The target is the Act minimal PKS acyl carrier protein from Actinomycetes.

Target sequence: MPAQRLTIDDLRRILAEVAGEPDSIDATNGVDTELADLGYDSVAVLAAIGKIECDYGIKVDEEGLLTATTLSDVVNLVNRH

Starting minibinder sequence: SPAERAAAEAKAKRYRLHAEAKEKKLKELKEKIEEKKAEGDEEEAKKTEAKFALFQKQFLRIKDVYLKMKADIENQ

The predicted pose of the binder on its target:
Amino acid sequence: MPAQRLTIDDLRRILAEVAGEPDSIDATNGVDTELADLGYDSVAVLAAIGKIECDYGIKVDEEGLLTATTLSDVVNLVNRH
Amino acid sequence: SPAERAAAEAKAKRYRLHAEAKEKKLKELKEKIEEKKAEGDEEEAKKTEAKFALFQKQFLRIKDVYLKMKADIENQ
């Protein structure tokens, strides 16, 4: 299948689907927003990653995933594969 | 099936590794709290303590999920 690039908005939608709406949304909470500040813990993030890996047919790098803390970190990992 | 068991074990390992990373981060935050208190930076120490409490709650949650995954695998 052709590669698709995940956007910040795509990740927001996936997180809301698997873990519910974020606790706090700020108009500037794009690339630099920490996942923890949105109320998403590792369980929510890993559920989203599992769905992305399944839907996109990819494998996200485990070392990068262990250190990811922001929406942008996760998007970059998915798109870098 | 063997494929389903292998996938479940890989998922459980991913969660275990994240729980371990969170635990390491908690130890680092504890050290930072002591450092900021020693420097007299009470505001930063308080912010770091709040972050520690949040990460501790998150660590316990992911550890609990991991232990349930291991129990489910053992019951197959």
């Amino acid at each position: 299948m052709p590669a698709q690039r995940l956007t910040i908005d795509d990740l927001r939608r996936i997180l809301a689907e698997v873990a519910g709406e974020p606790d706090s949304i700020d108009a500037t909470n794009g690339v630099d927003t920490e996942l923890a500040d949105l109320g998403y813990d590792s369980v929510a993030v890993l559920a989203a990653i599992g769905k992305i890996e399944c839907d996109y047919g990819i494998k996200v790098d485990e070392e990068g995933l262990l250190t990811a803390t922001t929406l942008s970190d996760v998007v970059n990992l998915v798109n870098r594969h | 099936s063997p494929a389903e068991r292998a996938a479940a074990e890989a998922k459980a390992k991913r969660y275990r590794l994240h729980a371990e990373a969170k635990e390491k981060k908690l130890k680092e935050l504890k050290e930072k709290i002591e450092e900021k208190k020693a420097e007299g930076d009470e505001e930063e120490a308080k912010k770091t303590e709040a972050k520690f409490a949040l990460f501790q709650k998150q660590f316990l949650r992911i550890k609990d999920v991991y232990l349930k995954m291991k129990a489910d695998i053992e019951n197959q």

All structures and binding effects described here are computed predictions rather than laboratory measurements.

## R61H

How does R61H affect the binder's affinity for the target?

Predicted affinity increases over the starting design, making this mutant the reference. On the binder's second helix, Arg61 forms a salt bridge with target Asp41; histidine hydrogen-bonds to it instead and still rests against target Val43. A compact polar ring may fit better here.

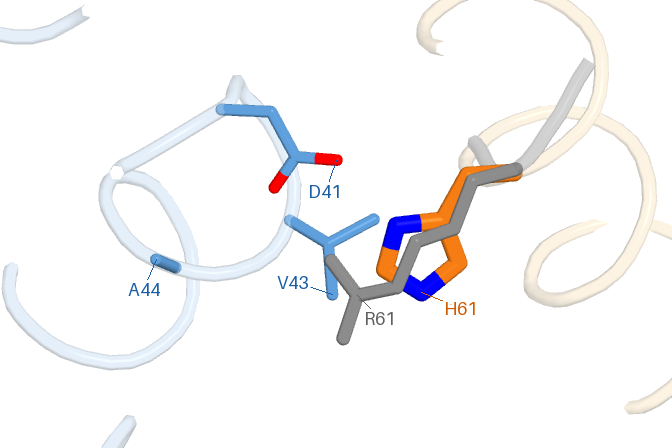
R61H beside target Asp41, Val43 and Ala44, with the old side chain gray, the new one orange and target residues blue. In every panel, a dashed line is a polar contact in that particular model; only those that persist from model to model count as bonds in the text.

## K22R

Would K22R tighten or loosen the grip on the target?

Loosen it, by prediction, so the reference stands. Lys22, on the binder's first helix, only grazes target Ser42, whereas arginine hydrogen-bonds to it. Accommodating the bulkier cation may cost more than that bond returns.

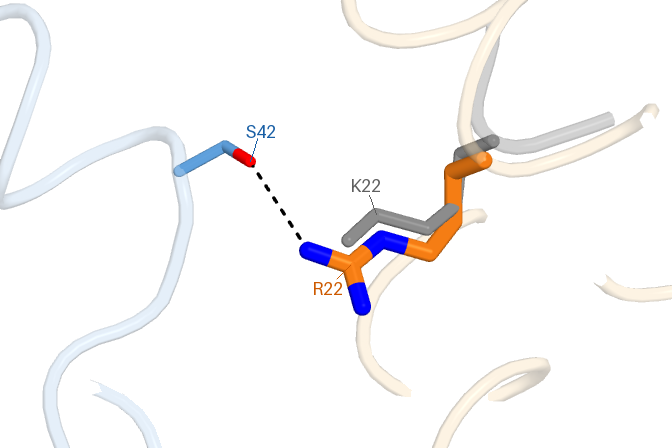
K22R beside target Ser42.

## K22D

Is K22D a neutral mutation as far as binding goes?

No, it is predicted to be beneficial, and it joins the reference. Aspartate, like lysine, only brushes target Ser42. Elsewhere, binder His18 gains a hydrogen bond to target Glu62, while binder Arg14 leaves target Leu65 and approaches the like-charged target Lys59. The benefit may be indirect, with a shorter side chain letting the helix settle differently.

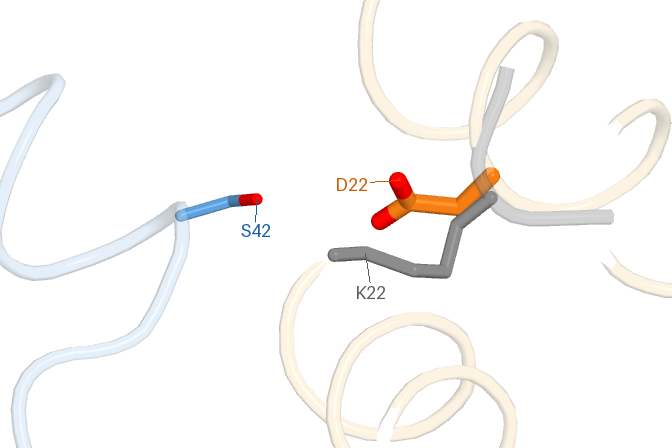
K22D beside target Ser42.

## D64E

Would dropping D64E from the panel mean missing a better binder?

No, modelled binding is about the same, and Asp64 stays. Neither acid makes lasting target contact from this second-helix position. Binder Arg14 gains packing against target Glu62 and Leu65, to no evident benefit.

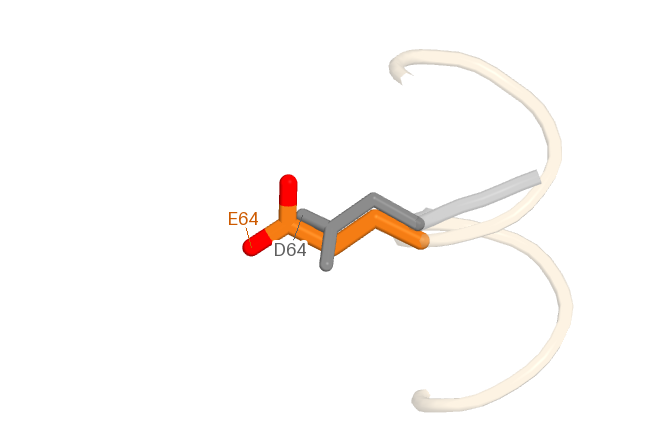
D64E, with no target residue close enough to draw.

## H18V

In which direction, if any, does H18V move binding?

Sharply downward in the prediction, so His18 stays. This first-helix histidine lies against target Leu46, Leu65 and Leu66 and hydrogen-bonds to target Glu62. Valine keeps only Leu46 and Leu66, and binder Arg14 loses its salt bridge to Glu62. Valine is probably too short to cover the patch.

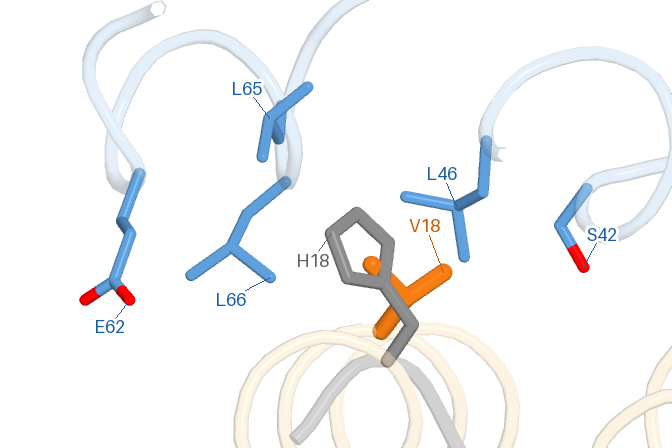
H18V with target Ser42, Leu46, Glu62, Leu65 and Leu66.

## L60F

If the L60F mutant were built, would it beat the reference at binding?

Probably not; they are predicted to be even, and Leu60 remains. Neither side chain at this second-helix position engages the target steadily, so the ring presumably has nothing to grip.

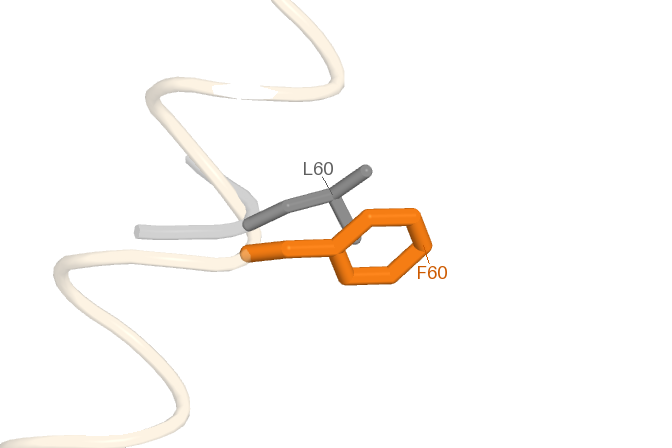
L60F, with no target residue near enough to show.

## H18F

What effect does H18F have on affinity?

Computed affinity decreases, and the reference is unchanged. Phenylalanine preserves the packing against target Leu46, Leu65 and Leu66 but cannot hydrogen-bond to target Glu62. Binder Arg14 gains a hydrogen bond to the backbone of target Val60. The loss is milder than with valine, suggesting that both the ring and its polarity matter.

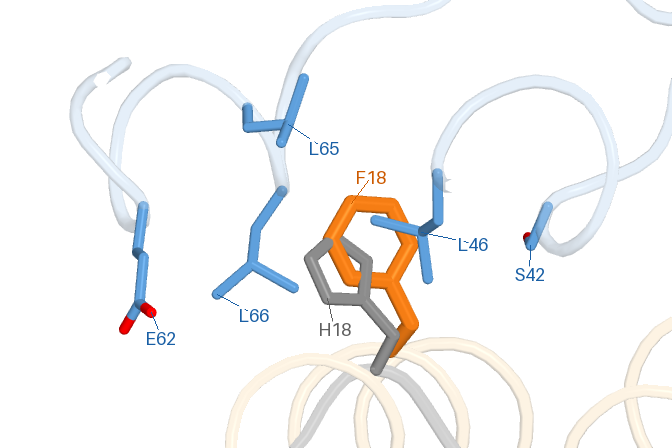
H18F with target Ser42, Leu46, Glu62, Leu65 and Leu66.

## F55R

Would F55R strengthen or weaken the hold on the target?

It is predicted to strengthen it, and this mutant becomes the reference. Phe55, on the binder's second helix, has no stable target partner. Arginine forms salt bridges with target Glu34 and Asp37 and leans on target Ala36, where binder Gln58 also gains packing and a backbone hydrogen bond. A long cation appears to extend the interface onto this acidic patch.

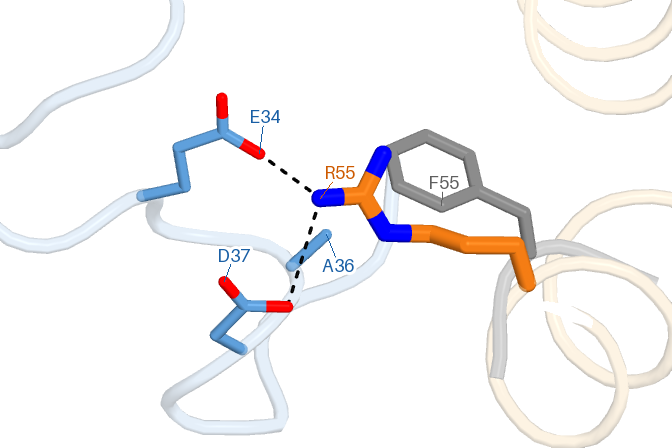
F55R with target Glu34, Ala36 and Asp37, the old binder laid onto the new pose.

## H61F

Is H61F neutral for binding?

No, it is predicted to be severely detrimental, so His61 is kept. Histidine hydrogen-bonds to target Asp41 and touches target Val43, whereas the mutant cannot be placed on the target with confidence. Arginine and histidine both offer Asp41 a polar partner, which phenylalanine's inability to do may explain the loss.

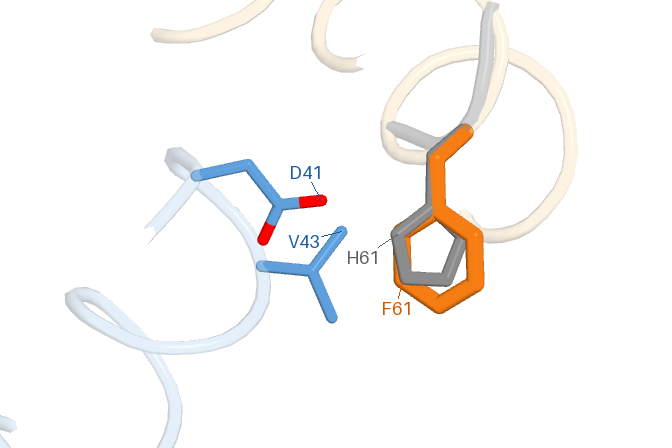
H61F laid onto the earlier design's pose, beside target Asp41 and Val43.

## L54V

Would leaving out L54V mean overlooking a better binder?

No, it is expected to bind about equally, and Leu54 stays. This second-helix leucine skims target Ala36 and Asp37, while valine makes no persistent contact. Those glancing touches seem dispensable.

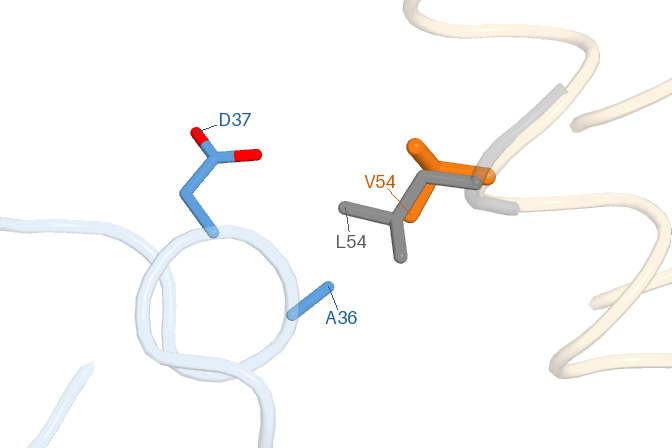
L54V near target Ala36 and Asp37.

## Q58S

Which way, if either, does binding shift with Q58S?

No shift is predicted, so Gln58 remains. Serine keeps the packing against target Asp41 and exchanges glutamine's contacts with target Ala36 for hydrogen bonds to the side chain and backbone of target Ser42. Binder Arg55 also loses target Glu34 and Ala36. The gains and losses plausibly cancel.

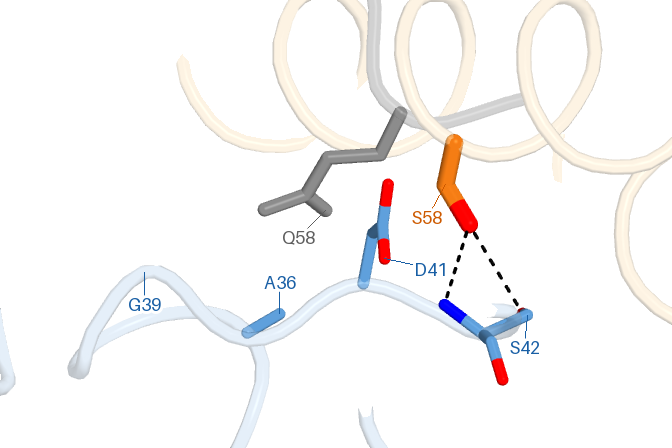
Q58S with target Ala36, Gly39, Asp41 and Ser42.

## K51Y

Assuming K51Y were made, would it outperform the reference?

Probably not; its predicted binding falls short, and Lys51 is retained. This second-helix lysine just reaches target Asp37, while tyrosine finds no lasting partner. Binder Arg55 loses its salt bridge to target Glu34 and its packing against target Ala36, so the harm may come through this neighbour.

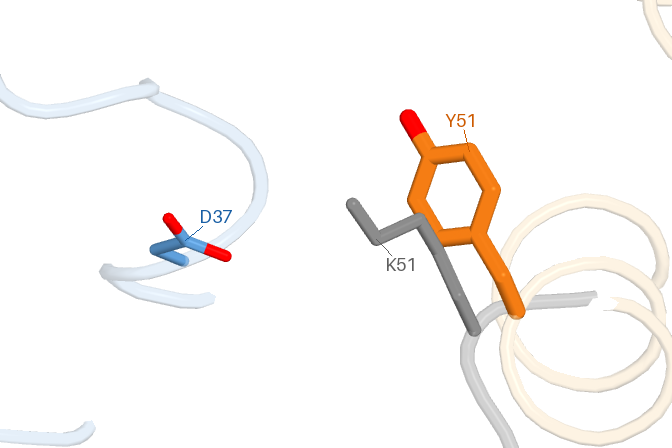
K51Y near target Asp37.

## R55Y

How does affinity respond to R55Y?

Modelled affinity decreases, so Arg55 stays. Tyrosine gives up the salt bridges to target Glu34 and Asp37 and the contact with target Ala36. Binder Gln58 also lets go of Ala36, and binder Ile62 of target Ser42. Like phenylalanine, this uncharged ring seems poorly matched to the acidic patch.

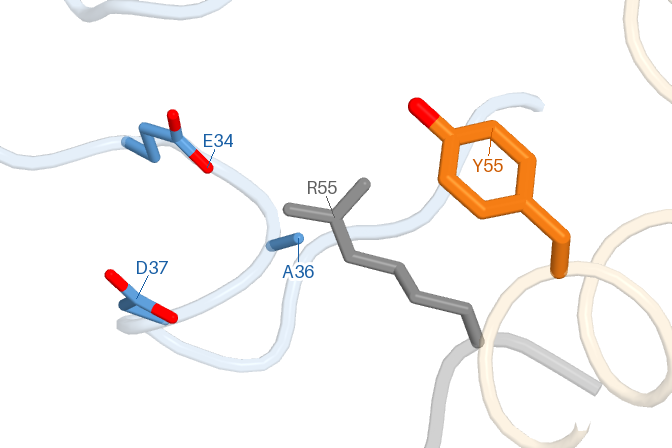
R55Y with target Glu34, Ala36 and Asp37.

## L54R

Would L54R tighten or loosen the binder's grip?

Likely neither, according to the prediction, and the reference stands. In place of leucine's light touches, arginine forms a salt bridge with target Asp23 and a hydrogen bond to the backbone of target Asp37. The cost of immobilizing and dehydrating a flexible side chain may offset them.

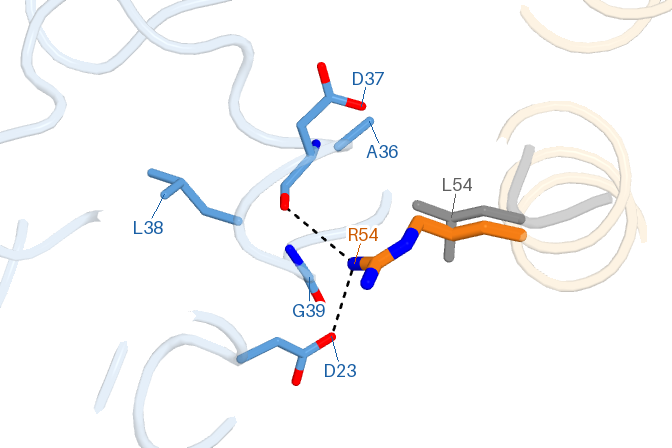
L54R with target Asp23, Ala36, Asp37, Leu38 and Gly39.

## L54A

As far as binding goes, is L54A neutral?

No, it is computed to be detrimental and is not carried forward. Alanine loses the faint contacts with target Ala36 and Asp37. Valine loses them too without penalty, so the contacts do not explain this result.

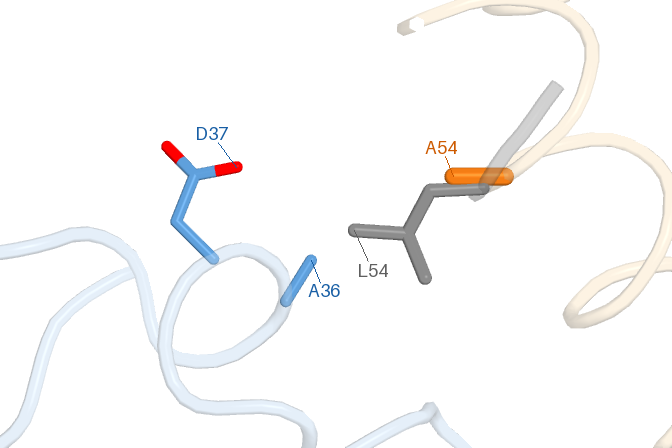
L54A near target Ala36 and Asp37.

## I62T

Would skipping I62T mean passing up a better binder?

No, predicted binding is much the same, and Ile62 stays. Both side chains sit against target Ser42 and Val43 from the second helix, perhaps because they share a branched shape. Binder Tyr15 gains contact with Val43 and binder Arg14 moves away from target Lys59, without net benefit.

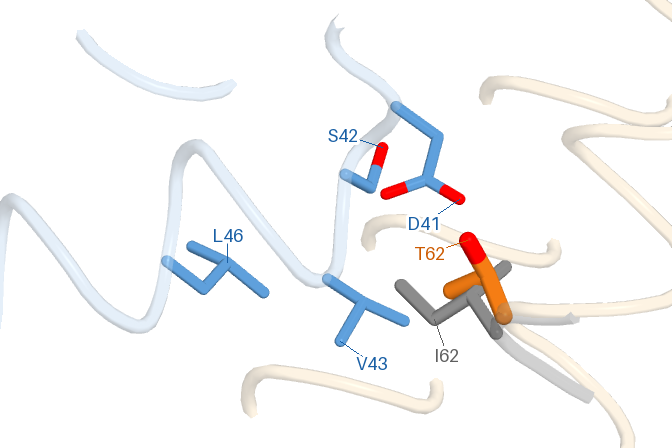
I62T with target Asp41, Ser42, Val43 and Leu46.

## Y15E

What is the direction of any change in binding with Y15E?

Downward: predicted binding deteriorates greatly, so Tyr15 is kept. This first-helix tyrosine rests on target Leu46, and the mutant has no reliable bound pose. A negative charge probably suits neither that hydrophobic spot nor the target's generally acidic surface.

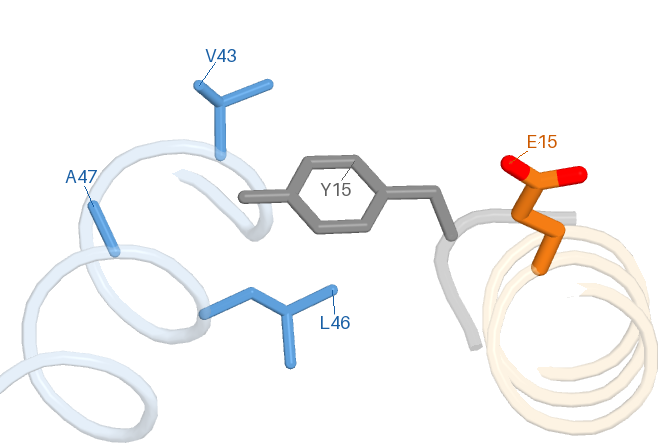
Y15E laid onto the earlier design's pose, with target Val43, Leu46 and Ala47.

## K25M

If built, would the K25M mutant bind better than the reference?

Probably not; it is predicted to fall short, and Lys25 remains. Neither residue at this first-helix position touches the target steadily, and binder Lys51 even gains a salt bridge to target Glu34. The contacts leave the decline unexplained.

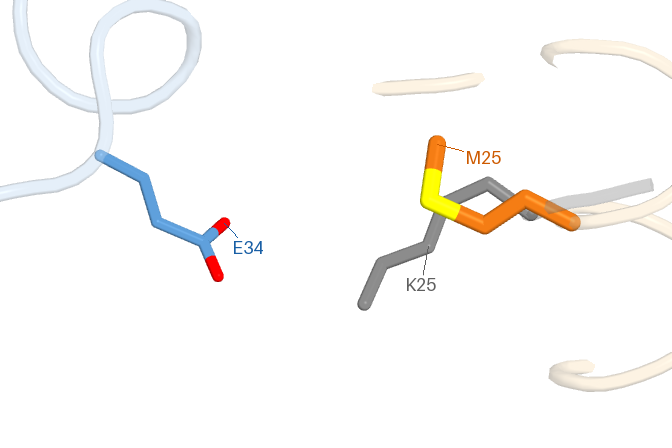
K25M with target Glu34.

## H18A

What does H18A do to affinity?

Predicted affinity decreases steeply, and the reference holds. Binder His18 covers target Leu46, Leu65 and Leu66, whereas the alanine mutant yields no trustworthy placement. A methyl group is presumably too small for the patch, consistent with valine faring worse than phenylalanine.

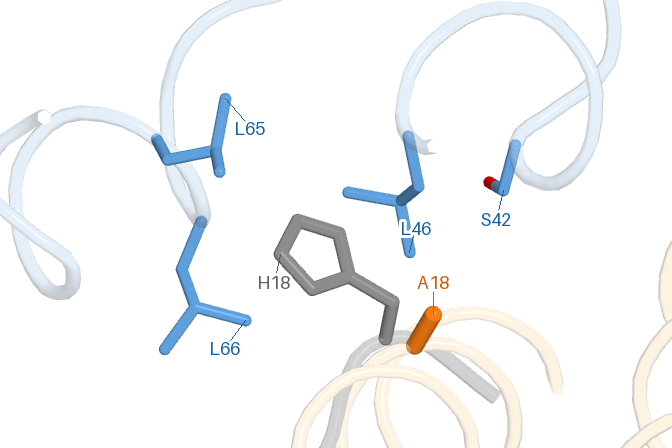
H18A laid onto the earlier design's pose, with target Ser42, Leu46, Leu65 and Leu66.

## What the target wants

The best design carries R61H, K22D and F55R. It has a confidently modelled interface and is predicted to bind far better than the starting design.

Final sequence: SPAERAAAEAKAKRYRLHAEADEKKLKELKEKIEEKKAEGDEEEAKKTEAKFALRQKQFLHIKDVYLKMKADIENQ

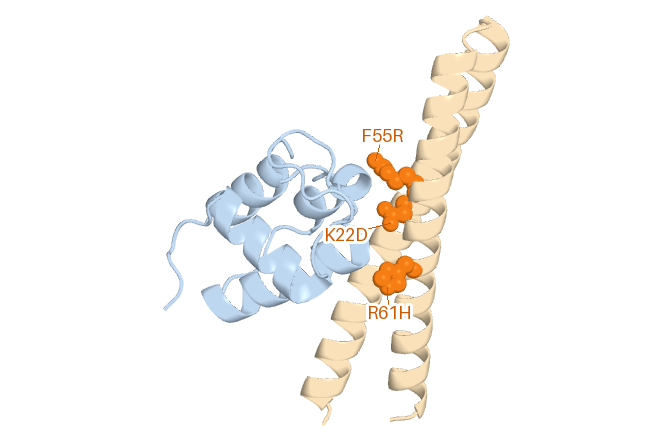
The final complex, with the target pale blue, the binder pale orange and the side chains changed by R61H, K22D and F55R as orange spheres.

On the binder's first helix, the predictions favor rings against the target's leucines: Tyr15 on Leu46, and His18 across Leu46, Leu65 and Leu66. Binder Arg14, never mutated here, adds salt bridges to target Glu53 and Glu62. At position 22 they prefer a short aspartate, which hydrogen-bonds to target Ser42 in the final model, over a long cation.

On the second helix, they favor Arg55 facing target Glu34 and Asp37, and a compact hydrogen-bonding His61 at target Asp41. Binder Gln58, Ile62 and Val65 complete the contact around target Ala36 and Asp41 to Val43, with serine tolerated at 58 and threonine at 62.

The predictions disfavor small or nonpolar replacements for binder His18, glutamate at 15, phenylalanine at 61 and aromatic rings at 55. They also disfavor methionine at 25, tyrosine at 51 and alanine at 54, so even positions that scarcely meet the target are not always free to change.